# Side-chain replacements in a minibinder against an anti-sigma factor antagonist

The target was an anti-sigma factor antagonist from Streptomycetaceae.

Target sequence: MSRLTITARDSATGPVLGIVGDLDHATAPELRRVVDSLPGIRGRLLVLELAGLEFCDSSGITALLAARNLATEMSGDIALAAVPANTARILRIIGLDRVFTLHPDLPTATAPTPQGADHRNRVTRD

Starting binder sequence: SKIRQWIFEKPGDNKELLKEAKEGAKKKGLEALEGPNRLEFIDEGDAFILILKDGKLTLLQIPYNN

Predicted complex (target, then binder):
């Protein structure tokens, strides 16, 4: 009965997707479609908030990689917030903790960067 | 004790995933046994076995209780 629900909103750091339910072979295409059509991803941080993720298999992890690949292709980045413990451990085992920035919760993932991000992105002079 | 299994079926990505797992185990100083298509190690008491076969990467997690 679990389905995937994806909510999108904007934050100071970039778009945030709340992902709730099952991320598996049947539902991964929906995440891919949402990310592919997401406005505001270029040059910003895409945050996937995973506190509500109830199940994730290898197809789910592959969909997270696809989201990361798009974000970096758009000169942005990706972070994962509140990853359930079982999924985070598998990500670490297969070396994907070097690919994703993992934050304990959404506020930490969307907090102002203490270093270069604000300095690097001092772009609005107009 | 319940063995957990993860199966990754995209062949092109699976070689890279196994390579990254081997590099991660080395960086963490984990006791690991490597083969060309295999990696075995202990992490926090659990045994992990990665096997690449026929383009499919299988990860087994074997809990500490045996």
């Amino acid at each position: 009965m679990s389905r995937l629900t994806i909510t999108a909103r904007d934050s100071a750091t970039g778009p945030v997707l709340g992902i709730v339910g099952d991320l598996d072979h049947a539902t991964a295409p929906e995440l891919r479609r949402v990310v592919d059509s997401l406005p505001g991803i270029r040059g910003r941080l895409l945050v996937l908030e995973l506190a509500g993720l109830e199940f994730c298999d290898s197809s789910g992890i592959t969909a997270l990689l696809a989201a990361r690949n798009l974000a970096t292709e758009m000169s942005g980045d990706i972070a994962l917030a509140a990853v359930p413990a079982n999924t985070a451990r598998i990500l670490r085992i297969i070396g994907l903790d070097r690919v994703f920035t993992l934050h304990p919760d959404l506020p930490t993932a969307t907090a102002p960067t203490p270093q270069g991000a604000d300095h690097r992105n001092r772009v609005t002079r107009d | 004790s319940k063995i957990r299994q993860w199966i990754f079926e995209k062949p092109g990505d699976n070689k890279e995933l196994l390579k990254e797992a081997k590099e991660g185990a080395k960086k963490k100083g984990l006791e690991a046994l490597e083969g060309p298509n295999r990696l075995e190690f202990i992490d926090e008491g659990d045994a992990f076995i990665l096997i690449l076969k026929d383009g499919k990467l299988t990860l087994l997690q074997i809990p500490y209780n045996n």

All structures here were computed, so every effect on binding is a prediction rather than a measurement.

## Phe8→Trp + Phe48→Glu

Phe8→Trp + Phe48→Glu gave a poorer predicted binder than the starting design, which remained the parent, meaning the best design so far. Neither could be placed reliably on the target, so contacts could not explain the cost of enlarging one strand aromatic and swapping another for an acid.

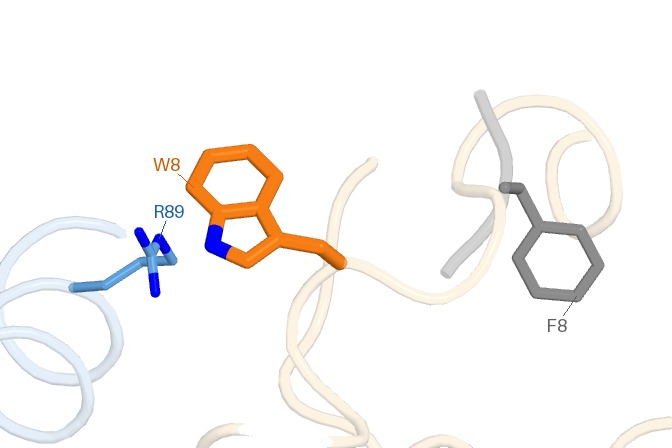
Phe8→Trp is shown near target Arg89, with the binders superimposed, the old side chain gray, the new one orange and target residues blue. Only one of the repeated predictions is pictured each time, with dashes for its possible hydrogen bonds; a bond that most other predictions lack is treated as absent in the text.

## Phe8→Met + Phe41→Asp

With Phe8→Met + Phe41→Asp, the mutant was a poorer predicted binder than the parent. Its placement was also uncertain. Removing two strand aromatics may have cost useful hydrophobic surface, but their effects could not be separated.

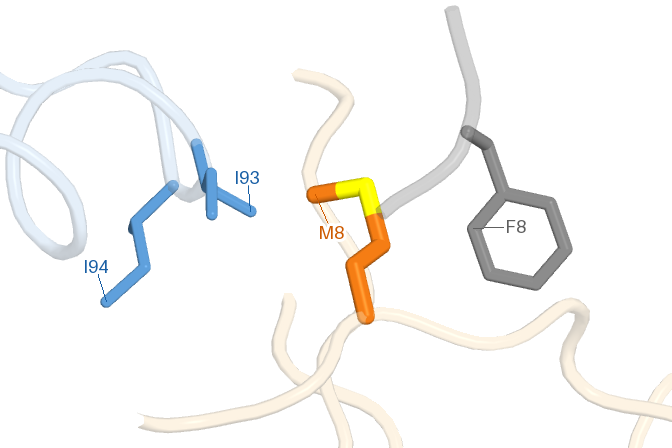
Phe8→Met is shown in superimposed binders beside target Ile93 and Ile94.

## Asp43→Arg

Asp43→Arg alone made a poorer predicted binder. Reversing the charge on the third strand was therefore unfavorable, although neither design had a dependable bound structure to show why.

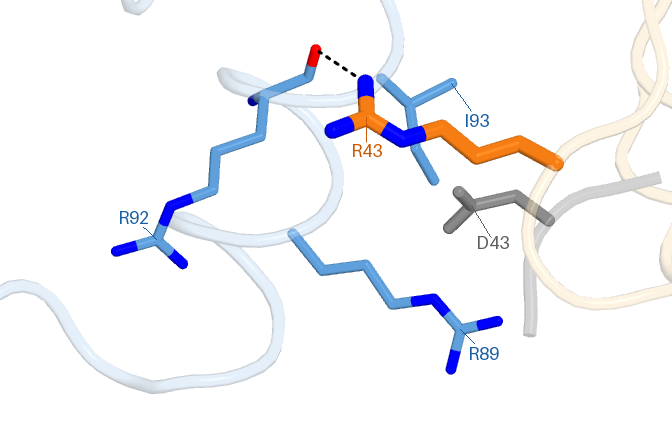
Asp43→Arg appears with target Arg89, Arg92 and Ile93.

## Ile7→Thr + Glu20→Arg

Ile7→Thr + Glu20→Arg left predicted binding about where it was. A more polar first strand and a reversed charge on the first helix still gave no well-defined complex, and the parent was kept.

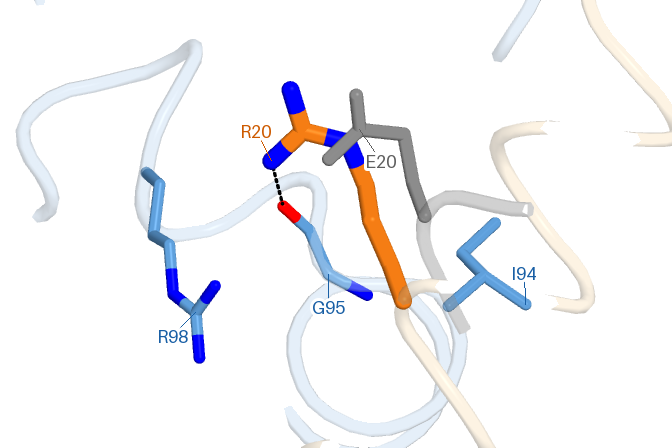
Glu20→Arg is drawn near target Ile94, Gly95 and Arg98.

## Phe41→Leu + Asp43→Ile

The Phe41→Leu + Asp43→Ile mutant was a poorer predicted binder. Aliphatic side chains took the place of a ring and an acid on the third strand, but the binding mode stayed unresolved and offered no explanation.

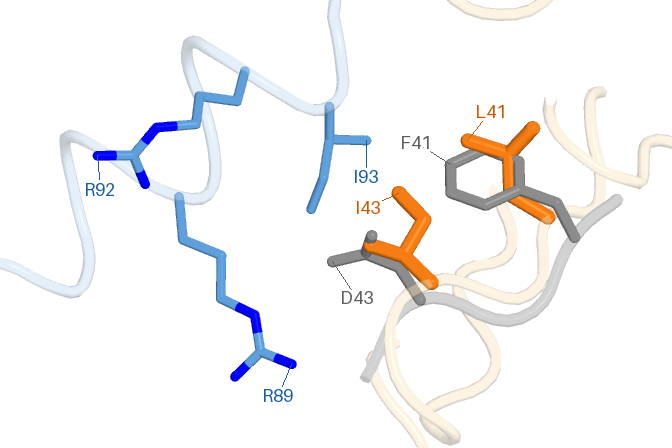
Phe41→Leu + Asp43→Ile is shown with target Arg89, Arg92 and Ile93.

## Gly24→Tyr

Gly24→Tyr produced a far better predicted binder, which became the parent. Where the glycine version had no reliable placement, this one docked in a defined way, with Tyr24 on the first helix lying against target Arg92 and Ile93.

The ring probably supplied a broad surface to cover the isoleucine and the arginine's aliphatic stem. Glycine also favors helices poorly, so replacing it may have steadied the helix.

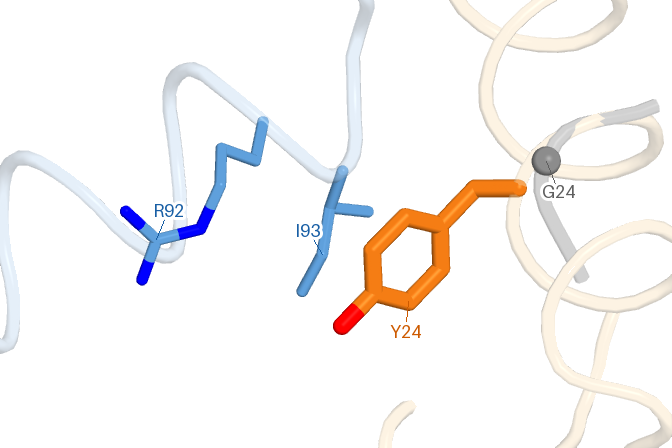
Gly24→Tyr is shown in superimposed binders next to target Arg92 and Ile93.

## Glu20→Asp + Gln61→Arg

Combining Glu20→Asp + Gln61→Arg gave a far poorer predicted binder than the new parent. Asp20 preserved the glutamate's packing against target Ile94 and Gly95 and its salt bridge to Arg98. On the fifth strand, however, Gln61 had hydrogen-bonded to target Asn86, whereas Arg61 only grazed Asn86 and Arg89. Binder Trp6 also lost contact with target Cys56 and Ile61.

The arginine was the likelier cause, since it traded a hydrogen bond for a positive charge near another one.

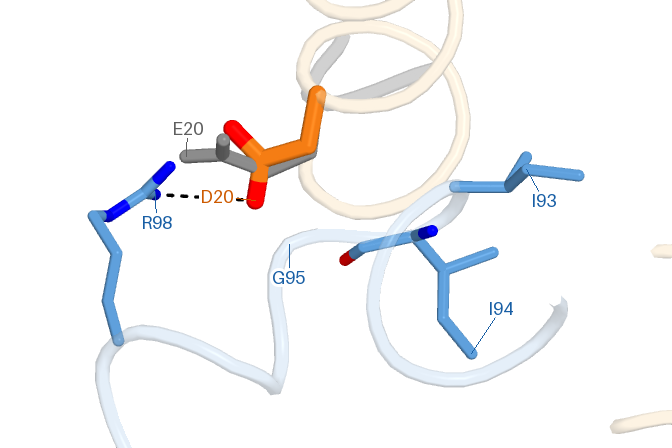
Glu20→Asp appears beside target Ile94, Gly95 and Arg98.

## Asp43→Tyr + Leu59→Phe

Asp43→Tyr + Leu59→Phe resulted in a much poorer predicted binder, with no dependable placement. In the parent, Asp43 held target Arg89 through a salt bridge and a backbone hydrogen bond, while Leu59 brushed target Ile90, Ile93 and Ile94. Tyrosine removed the charge, and phenylalanine may have crowded the isoleucines.

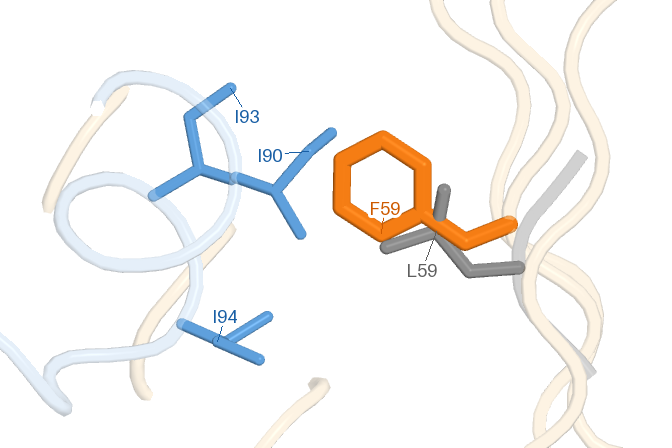
Leu59→Phe is drawn with target Ile90, Ile93 and Ile94.

## Trp6→Tyr + Leu17→Met

Trp6→Tyr + Leu17→Met made a better predicted binder, and both replacements were carried forward. On the first strand, Trp6 had rested against target Cys56, Asp57, Ile61 and Ile90. Tyr6 exchanged the Cys56 contact for Ser58 and added a hydrogen bond to target Asn86. On the helix, Met17 kept leucine's contact with target Ile94 and also reached Leu96.

Either the hydroxyl-bearing ring or the longer, flexible methionine could have been responsible.

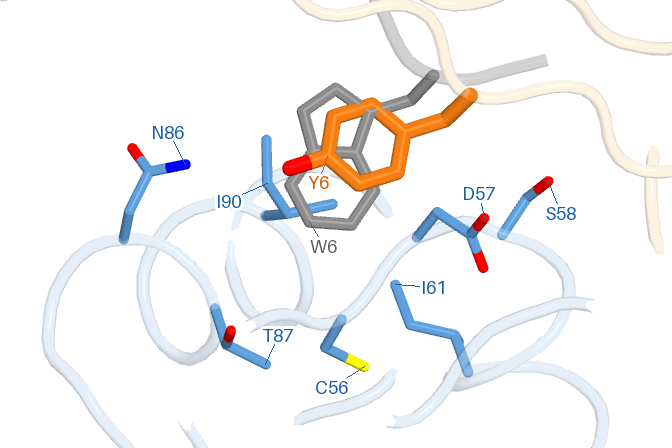
Trp6→Tyr is shown among target Cys56, Asp57, Ser58, Ile61, Asn86 and Ile90.

## Met17→Ala + Glu31→Lys

After Met17→Ala + Glu31→Lys, predicted binding was essentially unchanged, so the parent stayed. Ala17 still touched target Ile94 but no longer Leu96, and binder loop position 31 made no lasting target contact with either charge. This suggested that reaching Leu96 mattered little.

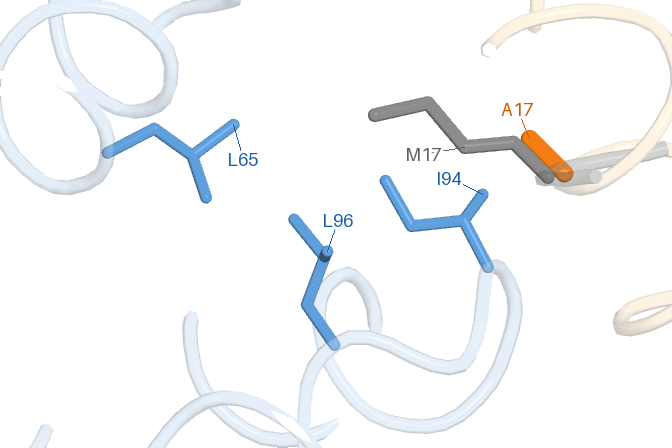
Met17→Ala appears with target Leu65, Ile94 and Leu96.

## Ala21→Met + Asp46→Pro

The mutant carrying Ala21→Met + Asp46→Pro was a far poorer predicted binder and lost its defined binding mode. Binder Ala21 had sat against target Ile93, close enough for their backbones to hydrogen-bond, and Asp46 had formed a salt bridge with target Arg89. Methionine probably did not fit that close approach, while proline removed a charge and could have distorted the fourth strand.

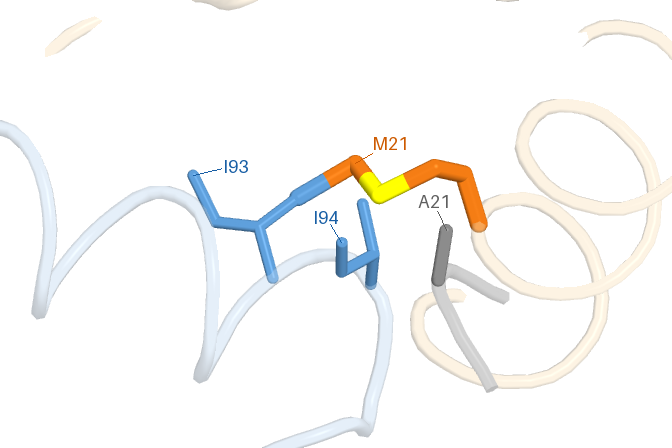
Ala21→Met is drawn beside target Ile93 and Ile94.

## Phe8→Ile + Leu59→Pro

Phe8→Ile + Leu59→Pro yielded a much poorer predicted binder that could not be docked with confidence. Phe8 had spanned target Ser58, Ile61 and Ile94, a reach that isoleucine probably lacked. Binder Leu59 had made only glancing contacts, so any harm from proline more likely came from disrupting the strand's backbone hydrogen bonds.

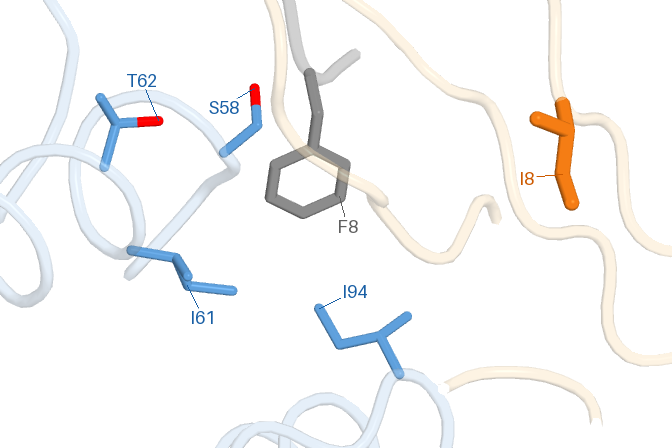
Phe8→Ile is shown in superimposed binders near target Ser58, Ile61, Thr62 and Ile94.

## Phe41→Tyr + Asp43→Ile

With Phe41→Tyr + Asp43→Ile, the design became a far poorer predicted binder. Tyr41 met target Ile93 as phenylalanine had. Ile43 retained the backbone hydrogen bond to target Arg89 but lost the salt bridge. The missing charge pair was the simplest explanation, though a hydroxyl beside a hydrophobic patch may also have hurt.

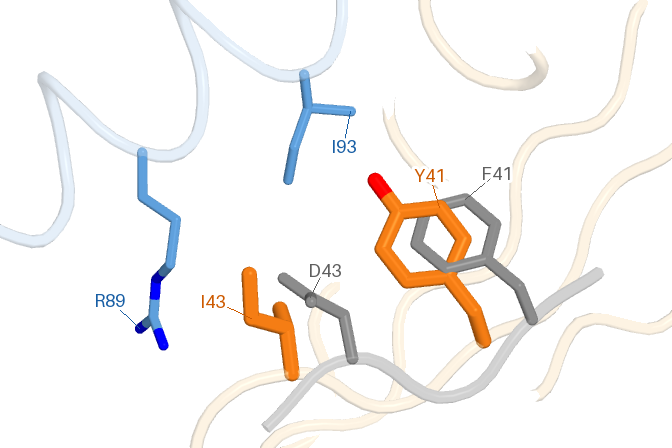
Phe41→Tyr + Asp43→Ile appears with target Arg89 and Ile93.

## Lys10→Thr + Ala21→Leu

Lys10→Thr + Ala21→Leu gave a far poorer predicted binder with no settled position on the target. Lys10, in a loop, had only skimmed target Thr62, whereas Ala21 had been tucked against target Ile93. As with methionine, extra bulk at position 21 plausibly forced the backbones apart, although neither replacement was tested alone.

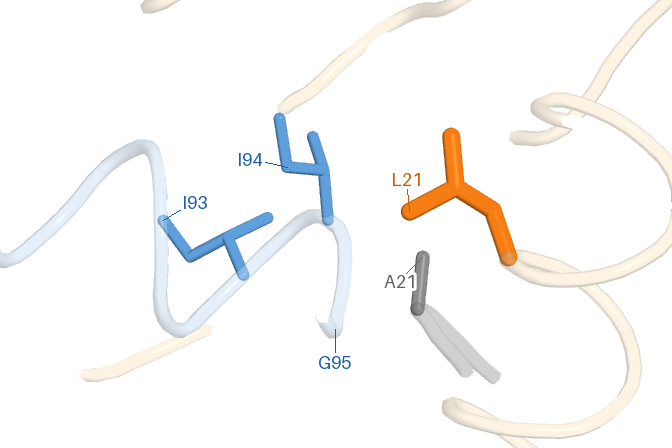
Ala21→Leu is shown near target Ile93, Ile94 and Gly95.

## Tyr24→Asp + Asp43→Met

Introducing Tyr24→Asp + Asp43→Met made a much poorer predicted binder, and the complex was no longer well defined. The pair removed both the ring covering target Arg92 and Ile93 and the acid paired with target Arg89. Either loss might have been enough.

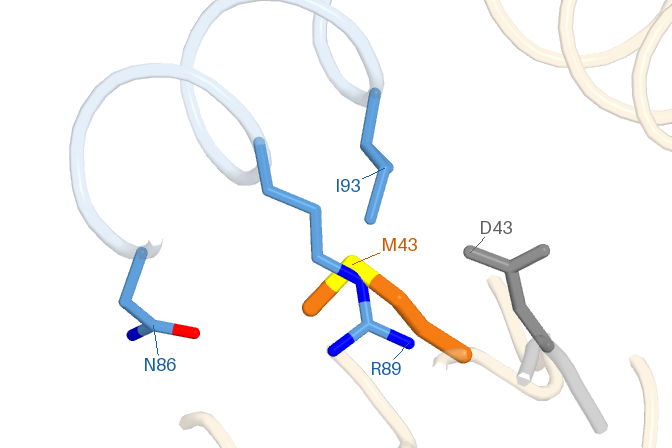
Asp43→Met is drawn in superimposed binders with target Asn86, Arg89 and Ile93.

## Phe8→Val + Asp43→Glu

The Phe8→Val + Asp43→Glu mutant was a far poorer predicted binder. Phenylalanine's packing against target Ser58, Ile61 and Ile94 gave way to faint valine contacts with Leu65 and Ile94. Glu43 kept the salt bridge to target Arg89 but not the backbone hydrogen bond, and binder Glu20 came away from target Ile94.

Preserving the charge at position 43 was thus insufficient here. Valine may have been too small, glutamate too long, or both.

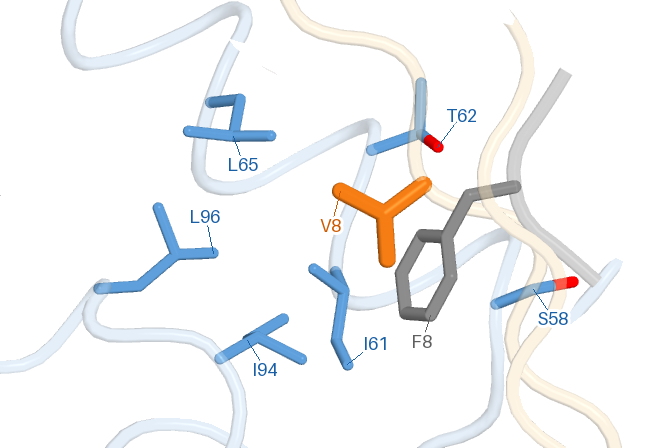
Phe8→Val appears among target Ser58, Ile61, Leu65 and Ile94.

## Glu20→Arg + Tyr24→Phe

Glu20→Arg + Tyr24→Phe produced a comparable predicted binder, and neither replacement was kept. Phe24 covered target Arg92 and Ile93 as tyrosine had, suggesting that the ring mattered more than the hydroxyl.

Arg20 lost the contact with target Ile94 and the salt bridge to Arg98, lying instead against Gly95 and the like-charged Arg98. Meanwhile, binder Asp46 gained packing against target Arg89. Either the lost bridge was dispensable or other changes offset it.

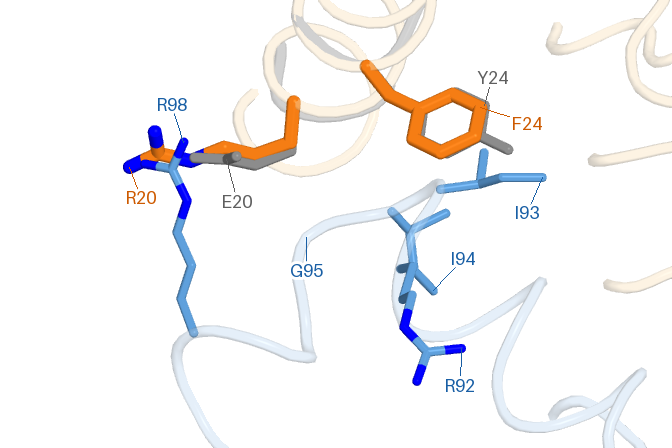
Glu20→Arg + Tyr24→Phe is shown with target Arg92, Ile93, Ile94, Gly95 and Arg98.

## Asp13→Leu + Glu20→Ser

Asp13→Leu + Glu20→Ser gave a better predicted binder, which replaced the parent. Asp13 had made no consistent target contact, while Leu13 lightly touched target Leu65. Ser20 stayed against target Ile94, gave up Gly95, and formed a hydrogen bond to Arg98 in place of the salt bridge.

These modest changes did not clearly explain the gain. Added hydrophobic surface or a smaller polar side chain on the helix could have helped.

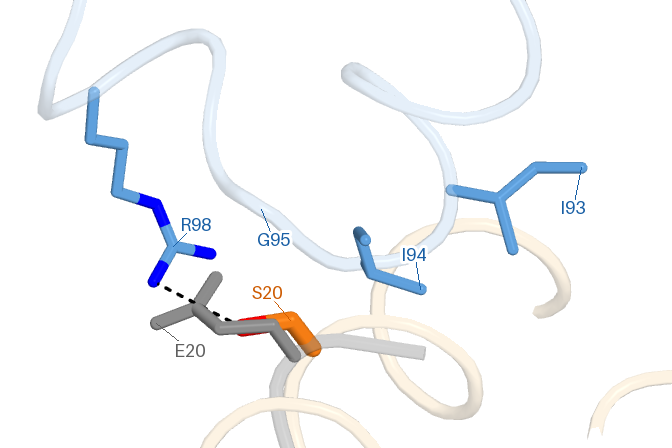
Glu20→Ser is drawn beside target Ile94, Gly95 and Arg98.

## The best design and what the target wants

The best design carried Trp6→Tyr + Asp13→Leu + Leu17→Met + Glu20→Ser + Gly24→Tyr. It was a far better predicted binder than the start, with a confidently modeled interface.

Final binder sequence: SKIRQYIFEKPGLNKEMLKSAKEYAKKKGLEALEGPNRLEFIDEGDAFILILKDGKLTLLQIPYNN

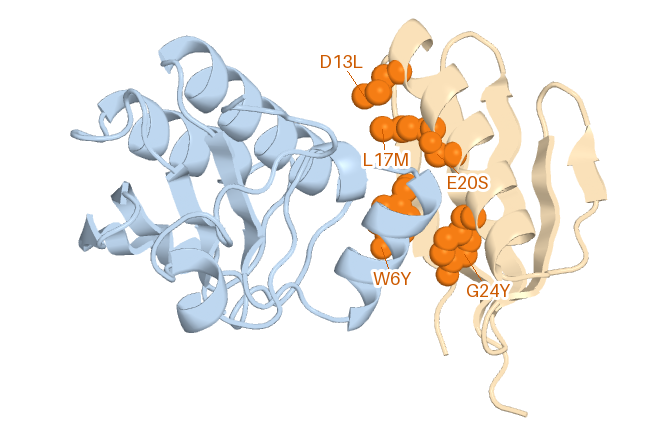
The final complex is shown with the target pale blue, the binder pale orange and the side chains that differ from the start as orange spheres.

The predictions favored aromatic cover for the target's isoleucines. The clearest case was a ring at binder position 24, against target Arg92 and Ile93. Binder Tyr6 and Phe8 together covered target Ile61, Ile90 and Ile94, while binder Phe41 and Phe48 also met Ile93. Small Ala21 appeared to let the two backbones approach and hydrogen-bond.

Around that patch, the favored design offered polar partners. Binder Asp43 and Asp46 paired with target Arg89, binder Ser20 and Glu23 with target Arg98, and binder Gln61 with target Asn86. Binder Ile7 added a backbone hydrogen bond to target Ser58, although the earlier bond from Tyr6 to target Asn86 was not seen in the final model. Binder positions 17, 20 and 31 tolerated quite different side chains.

The predictions disfavored mutants with bulk at binder position 21, aliphatic residues at 8, an acid at 24, arginine at 61, proline in the strands, or any tested substitute for Asp43. Apart from Asp43→Arg, these came in paired replacements, so the blame at each position remained an inference.